# Mutating a minibinder against a bacterial ABM domain-containing protein

The target was a bacterial ABM domain-containing protein with the sequence: MSKGNVVLVVNCRIKPGKVEELMAALNANAEAARTTEPGCLQFDVLVDPEDPTRIMYYEVYRDQAAIEAHAQTAHHKTWYTVGPPMLDVRERSDFIRVAP

The starting minibinder was: SLDEELRLMVAALKILVRAAKQGKATHSAQDLSMDVHLAMSHLYEERGKDFDDVWEALVNDDDESPVTEEEYEQAKKALREFLKAYREARAAQ

Co-folded model of the target and the binder:
Amino acid sequence: MSKGNVVLVVNCRIKPGKVEELMAALNANAEAARTTEPGCLQFDVLVDPEDPTRIMYYEVYRDQAAIEAHAQTAHHKTWYTVGPPMLDVRERSDFIRVAP
Amino acid sequence: SLDEELRLMVAALKILVRAAKQGKATHSAQDLSMDVHLAMSHLYEERGKDFDDVWEALVNDDDESPVTEEEYEQAKKALREFLKAYREARAAQ
């Protein structure tokens, strides 16, 4: 089995009227993860250019331990509490990165 | 009844949220809580109710009683079964 990094792909639909607030909260979590967590290798926030409520975020972690470390950070705990009320759809998929 | 099932799921979700506050919940368990929130929100809306107030009460709850391993595992099992049933029902529509 591949020893590649662990990737989380999360597709979301933001509730009407919540785009600015949701994106601020999500970007704050992403910024903190990228700058303070050595095990967070990448955290991209993406938006559909034709629909500001349709987003995806793409997280890459060194390994499972890095994901668990992320889960215990203050910035993740904040996201965990404030994010769900602003979303209509949330679908997470887990992958192992085999390339680049 | 659906009302009774929803109350049981709120109780289980309360356990998982408390476990997360205590550093005892894995990322997967926290992710489960987020998915359950969306399912509960949908079911509440079908009944003309707003789950956001319930969620706010859960995340702001002051109960610091240690979550036991048995409570944590039982809550996860209940919520996974609920979420599976919810998703199967939606797929059949």

All structures and outcomes below were predicted by computer, and none has been tested experimentally.

## H37V and D52N

The first candidate carried H37V and D52N. Binder H37 had rested against target P84 and P85, while D52 had formed a salt bridge with target K15.

The pair was predicted to be advantageous and became the baseline for further mutation. V37 touched P84, N52 only grazed P85, and binder A20 gained a backbone hydrogen bond to target K77. The salt bridge appeared dispensable, but the contacts did not clearly explain the gain.

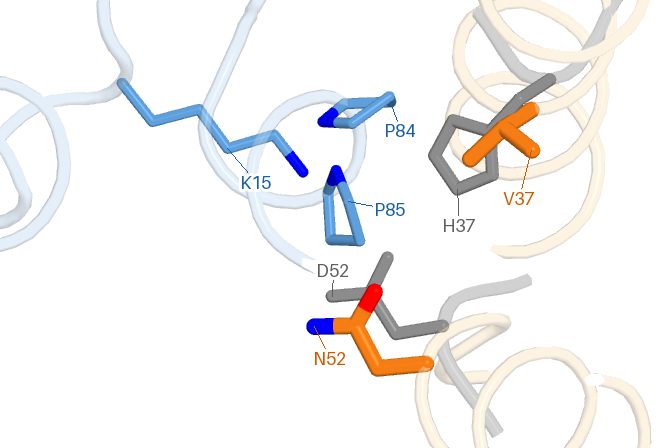
H37V and D52N near target K15, P84 and P85, with old side chains gray, new ones orange and target residues blue. Here and below, any dashes link polar atoms that lie close in one sampled model; the text counts only contacts that most of the models share.

## K21S and W55S

K21S replaced a lysine that skimmed target K77. W55S removed a tryptophan that lay against target T81 and P85 and hydrogen-bonded to the T81 backbone.

The modelled interaction became much weaker, and the baseline stood. Although S21 hydrogen-bonded to K77, S55 hardly reached the target. Losing the broad indole ring was the likelier cause.

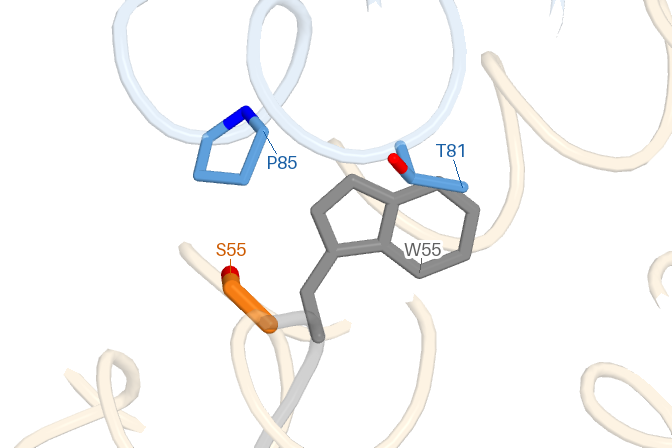
W55S beside target T81 and P85, with the old binder superimposed on the new pose.

## H27Y, S28D and D35N

Next came H27Y, S28D and D35N, all in helix 2. H27 had touched target I67 and A71 and hydrogen-bonded to E68 and R92. Binder S28 had lacked a steady partner, and D35 had paired with target R90.

This candidate was predicted to bind more tightly, and all three mutations were kept. Y27 extended to target L8 and H76, D28 formed a salt bridge with R92, and N35 hydrogen-bonded to R90. The new charge pair plausibly helped, although its effect was not isolated.

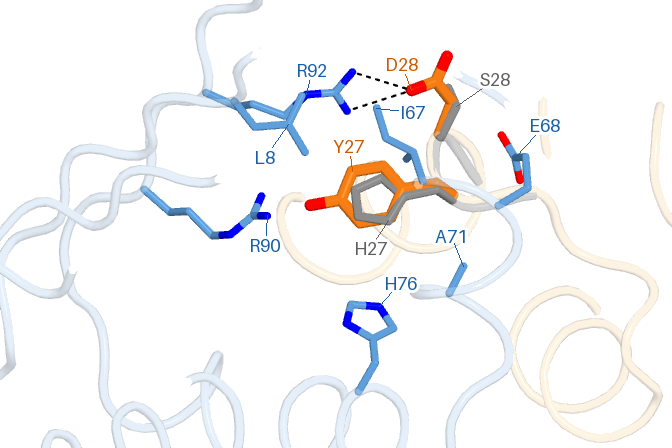
H27Y and S28D among target residues including L8, H76 and R92.

## V37N and L38V

V37N and L38V altered neighbors in helix 2. V37 had contacted target P84 and P85, and L38 had nestled among P84, L87, V89 and R90.

The mutations were predicted to be tolerated, leaving the baseline unchanged. N37 still met P84, while the shorter V38 touched D88 instead. New contacts elsewhere, including binder W55 against target Y80, may have compensated.

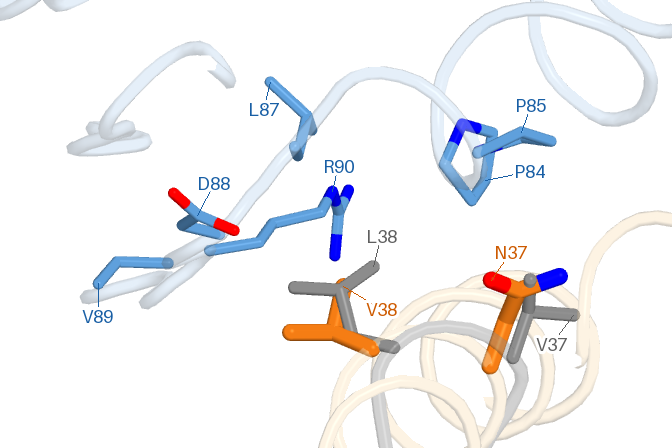
L38V and V37N facing target P84, P85 and L87 through R90.

## A20V and Q30M

A20V and Q30M changed two residues lying against target Y80. Q30 had also hydrogen-bonded to target H76 and the A71 backbone.

The modelled interaction grew stronger, making this the new baseline. V20 contacted target K77 and Y80, and M30 lay along A71, H76, K77 and Y80. This helical face seemed to suit added nonpolar surface, though neither mutation could be credited alone.

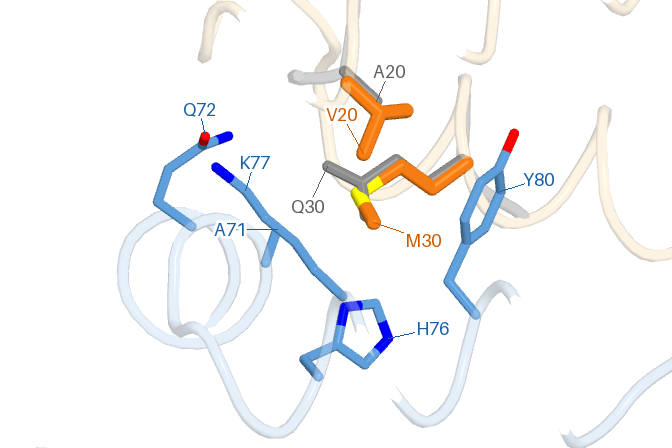
Q30M and A20V against target A71, H76, K77 and Y80.

## D28N, S33R and M34R

This candidate combined D28N, S33R and M34R. D28 had paired with target R92, S33 had hydrogen-bonded to Y80, and M34 had touched Y80, P84 and R90.

The set was predicted to be severely damaging and was dropped. The binder could not be placed reliably. Removing an acid and adding two arginines near target R90 and R92 probably introduced repulsion.

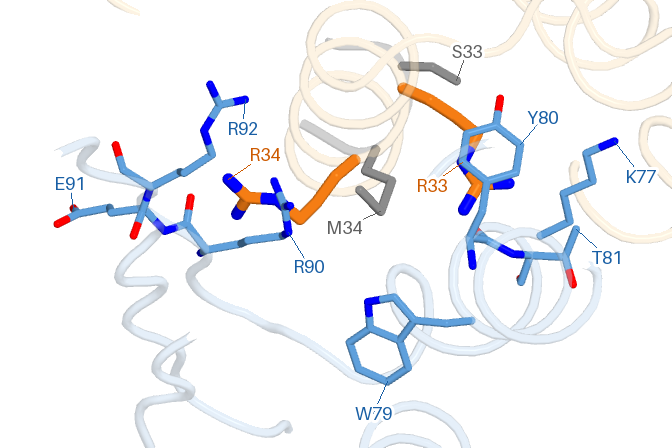
M34R and S33R superimposed on the earlier pose, near target Y80, R90 and R92.

## G23Y, D28V and S33F

G23Y altered a loop glycine at the fringe of target Q72 and K77, while D28V and S33F replaced the partners of target R92 and Y80.

Predicted binding was far weaker, so the baseline remained. The binder's position was too uncertain to assign contacts. Loss of the salt bridge or crowding by the new rings could have been responsible.

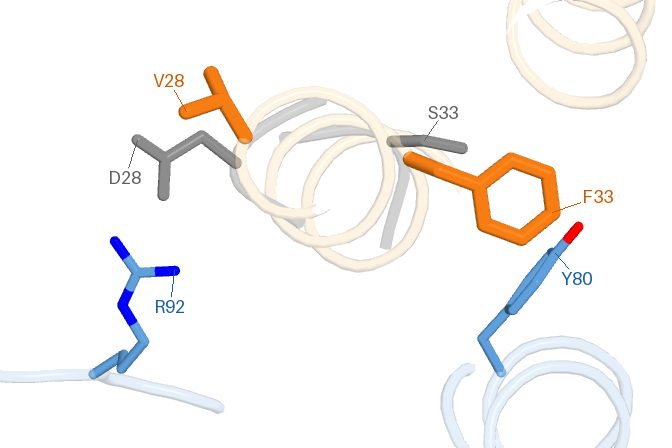
S33F and D28V with target Y80 and R92.

## D31N and L38F

D31N neutralized an aspartate that bridged target R90 and R92. L38F enlarged the leucine beside target P84, L87, V89 and R90.

The candidate was predicted to bind much more weakly and was set aside. N31 hydrogen-bonded to R90 but formed no salt bridges, and F38 missed V89. Both lost charge pairing and an ill-fitting ring were plausible causes.

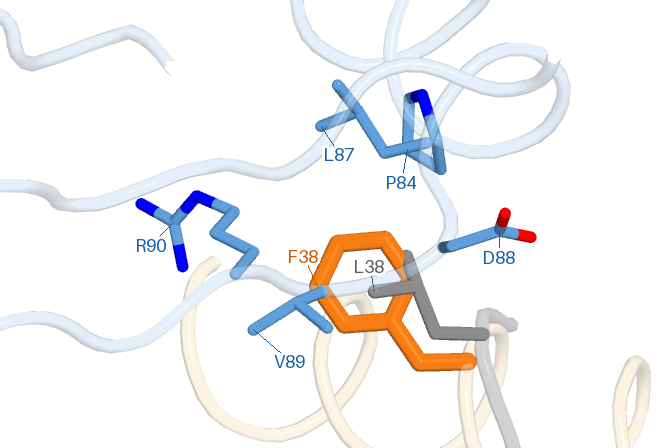
L38F beside target P84 and L87 through R90.

## M34Y, N35W and L38W

M34Y, N35W and L38W placed aromatic rings along helix 2. All three old residues had met target R90, with M34 also touching Y80 and P84, and L38 touching P84, L87 and V89.

The modelled interaction weakened, and none was retained. Y34 hydrogen-bonded to target W79, W35 touched E91, and W38 bonded to the D88 backbone. Binder V20 and M30 no longer pressed against target K77, suggesting that the added bulk shifted the binder.

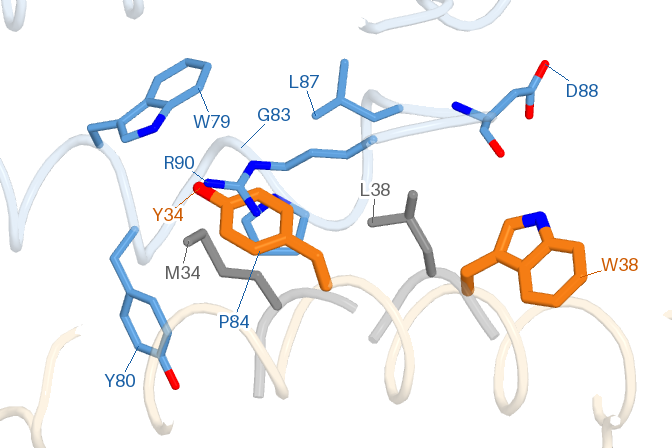
M34Y and L38W near target W79, P84, D88 and R90.

## N35E and W55S

N35E replaced a hydrogen-bond partner of target R90, and W55S removed the ring covering target Y80, T81 and P85.

Predicted to be highly damaging, the pair was discarded. E35 found no stable partner, and S55 retained only P85. A second large loss involving W55S pointed toward the tryptophan, although it was never changed alone.

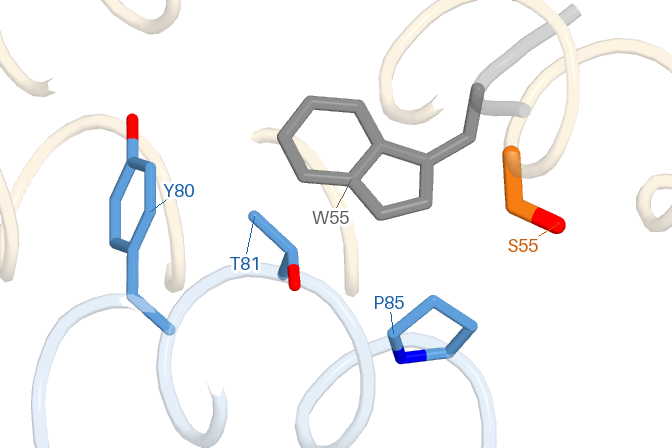
W55S opposite target Y80, T81 and P85.

## Y27H and N52D

Y27H and N52D restored two starting residues. The Y27 ring had touched target L8, I67, H70, A71, H76 and R92, whereas N52 had merely brushed P85.

Predicted binding was essentially unchanged, and the baseline was kept. H27 held I67 and A71 and hydrogen-bonded to R92, while D52 stayed peripheral. The tyrosine's wider reach therefore seemed to add little.

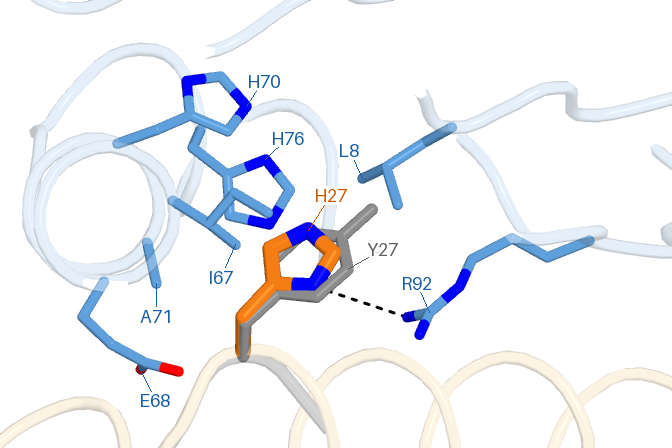
Y27H amid target residues including I67, A71 and R92.

## Y27Q and L38F

Y27Q replaced the ring spanning target L8, I67 and H76, and L38F again changed the leucine beside target P84 and L87.

The modelled interaction became far weaker, and neither mutation was adopted. Q27 made the same contacts as the tolerated histidine, but F38 left P84 and L87 and touched D88. The phenylalanine was thus the likelier cause.

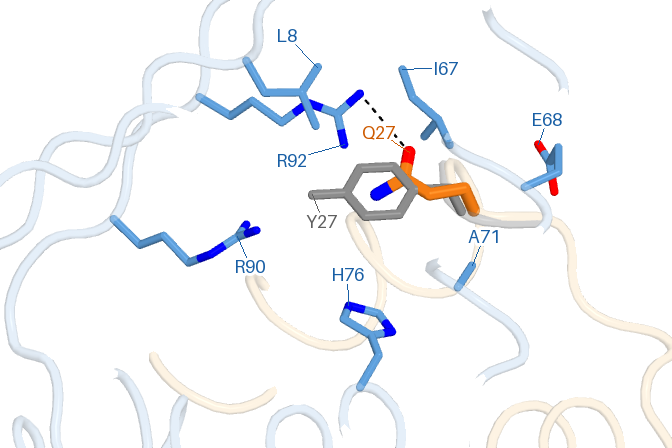
Y27Q near target I67, E68, A71 and R92.

## Y27R and N35H

Y27R put a positive charge where tyrosine had touched target I67 and R92, while N35H changed a residue hydrogen-bonded to R90.

The combination was predicted to be tolerated but was not carried forward. R27 formed a salt bridge with target E59, perhaps offset by repulsion from nearby R90 and R92. H35 preserved hydrogen bonding to R90.

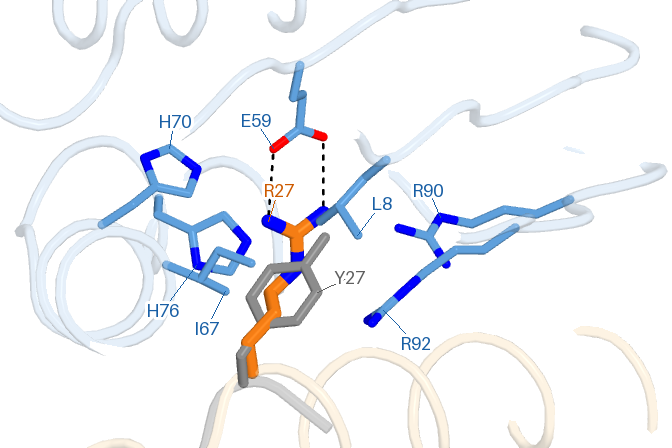
Y27R with target E59, I67, R90 and R92.

## Y27E and V37Y

Y27E introduced an acid in place of the ring beside target R92, and V37Y enlarged the valine touching target P84.

The modelled interaction stayed about as strong, and the baseline held. E27 paired with R92, and Y37 covered P84 and P85. Position 27 appeared permissive, possibly because every variant kept the I67 contact and the backbone hydrogen bond to target E68.

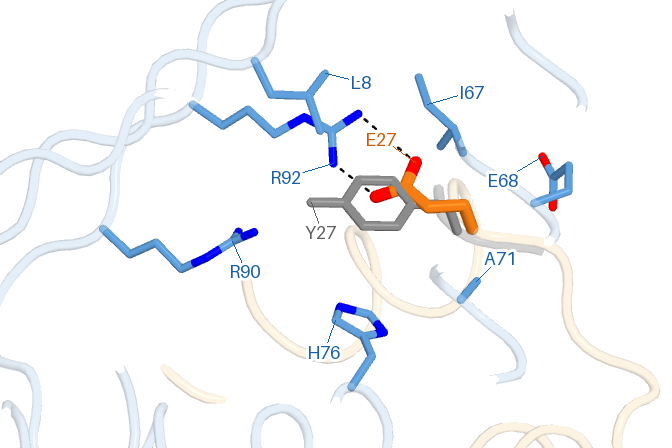
Y27E beside target I67, E68, A71 and R92.

## V20E, M34D and L38K

V20E, M34D and L38K made three nonpolar residues charged. V20 had touched target K77 and Y80, while M34 and L38 had shared target P84 and R90.

Much weaker binding was predicted, and the candidate was rejected. No dependable binding arrangement emerged. Burying charges against largely nonpolar surfaces was probably costly.

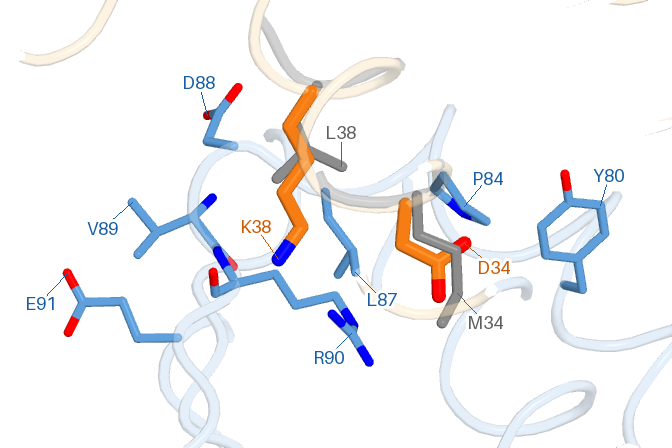
L38K and M34D superimposed on the earlier pose, near target Y80, P84, L87 and R90.

## T26I and D28E

T26I changed a loop residue in slight contact with target E68, and D28E lengthened the acid paired with target R92.

These mutations were predicted to be strongly damaging and were not kept. I26 touched target E68, A71 and Q72, but E28 lost the salt bridge, and binder V20 lost target K77 and Y80. Either the acid's length mattered or the isoleucine displaced helix 1, or perhaps both.

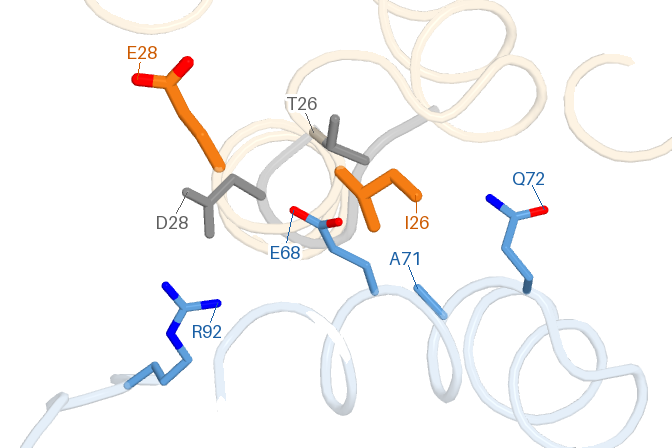
T26I and D28E with target E68, A71, Q72 and R92.

## The final design

The best design carried A20V, H27Y, S28D, Q30M, D35N, H37V and D52N. It was predicted to bind far more tightly than the start, with a confidently modelled interface.

Its sequence was: SLDEELRLMVAALKILVRAVKQGKATYDAMDLSMNVVLAMSHLYEERGKDFNDVWEALVNDDDESPVTEEEYEQAKKALREFLKAYREARAAQ

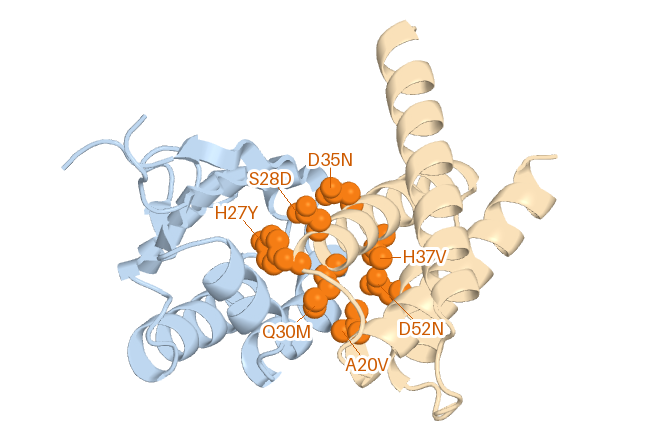
The final complex, with the target pale blue, the binder pale orange and mutated side chains as orange spheres.

The predictions favored nonpolar binder residues along the target surface from A71 to V89: valine at 20, methionines at 30 and 34, leucine at 38 and tryptophan at 55. They also favored aspartates at 28 and 31 facing the target's R90 and R92 patch, and a small serine at 33 beside Y80. Binder positions 27, 37 and 52 accepted varied chemistry.

Because mutations always came in groups, these preferences remained inferences. The predictions argued against charging the nonpolar contacts, shrinking W55, replacing either aspartate, and placing bulky aromatic rings at binder positions 33 or 38.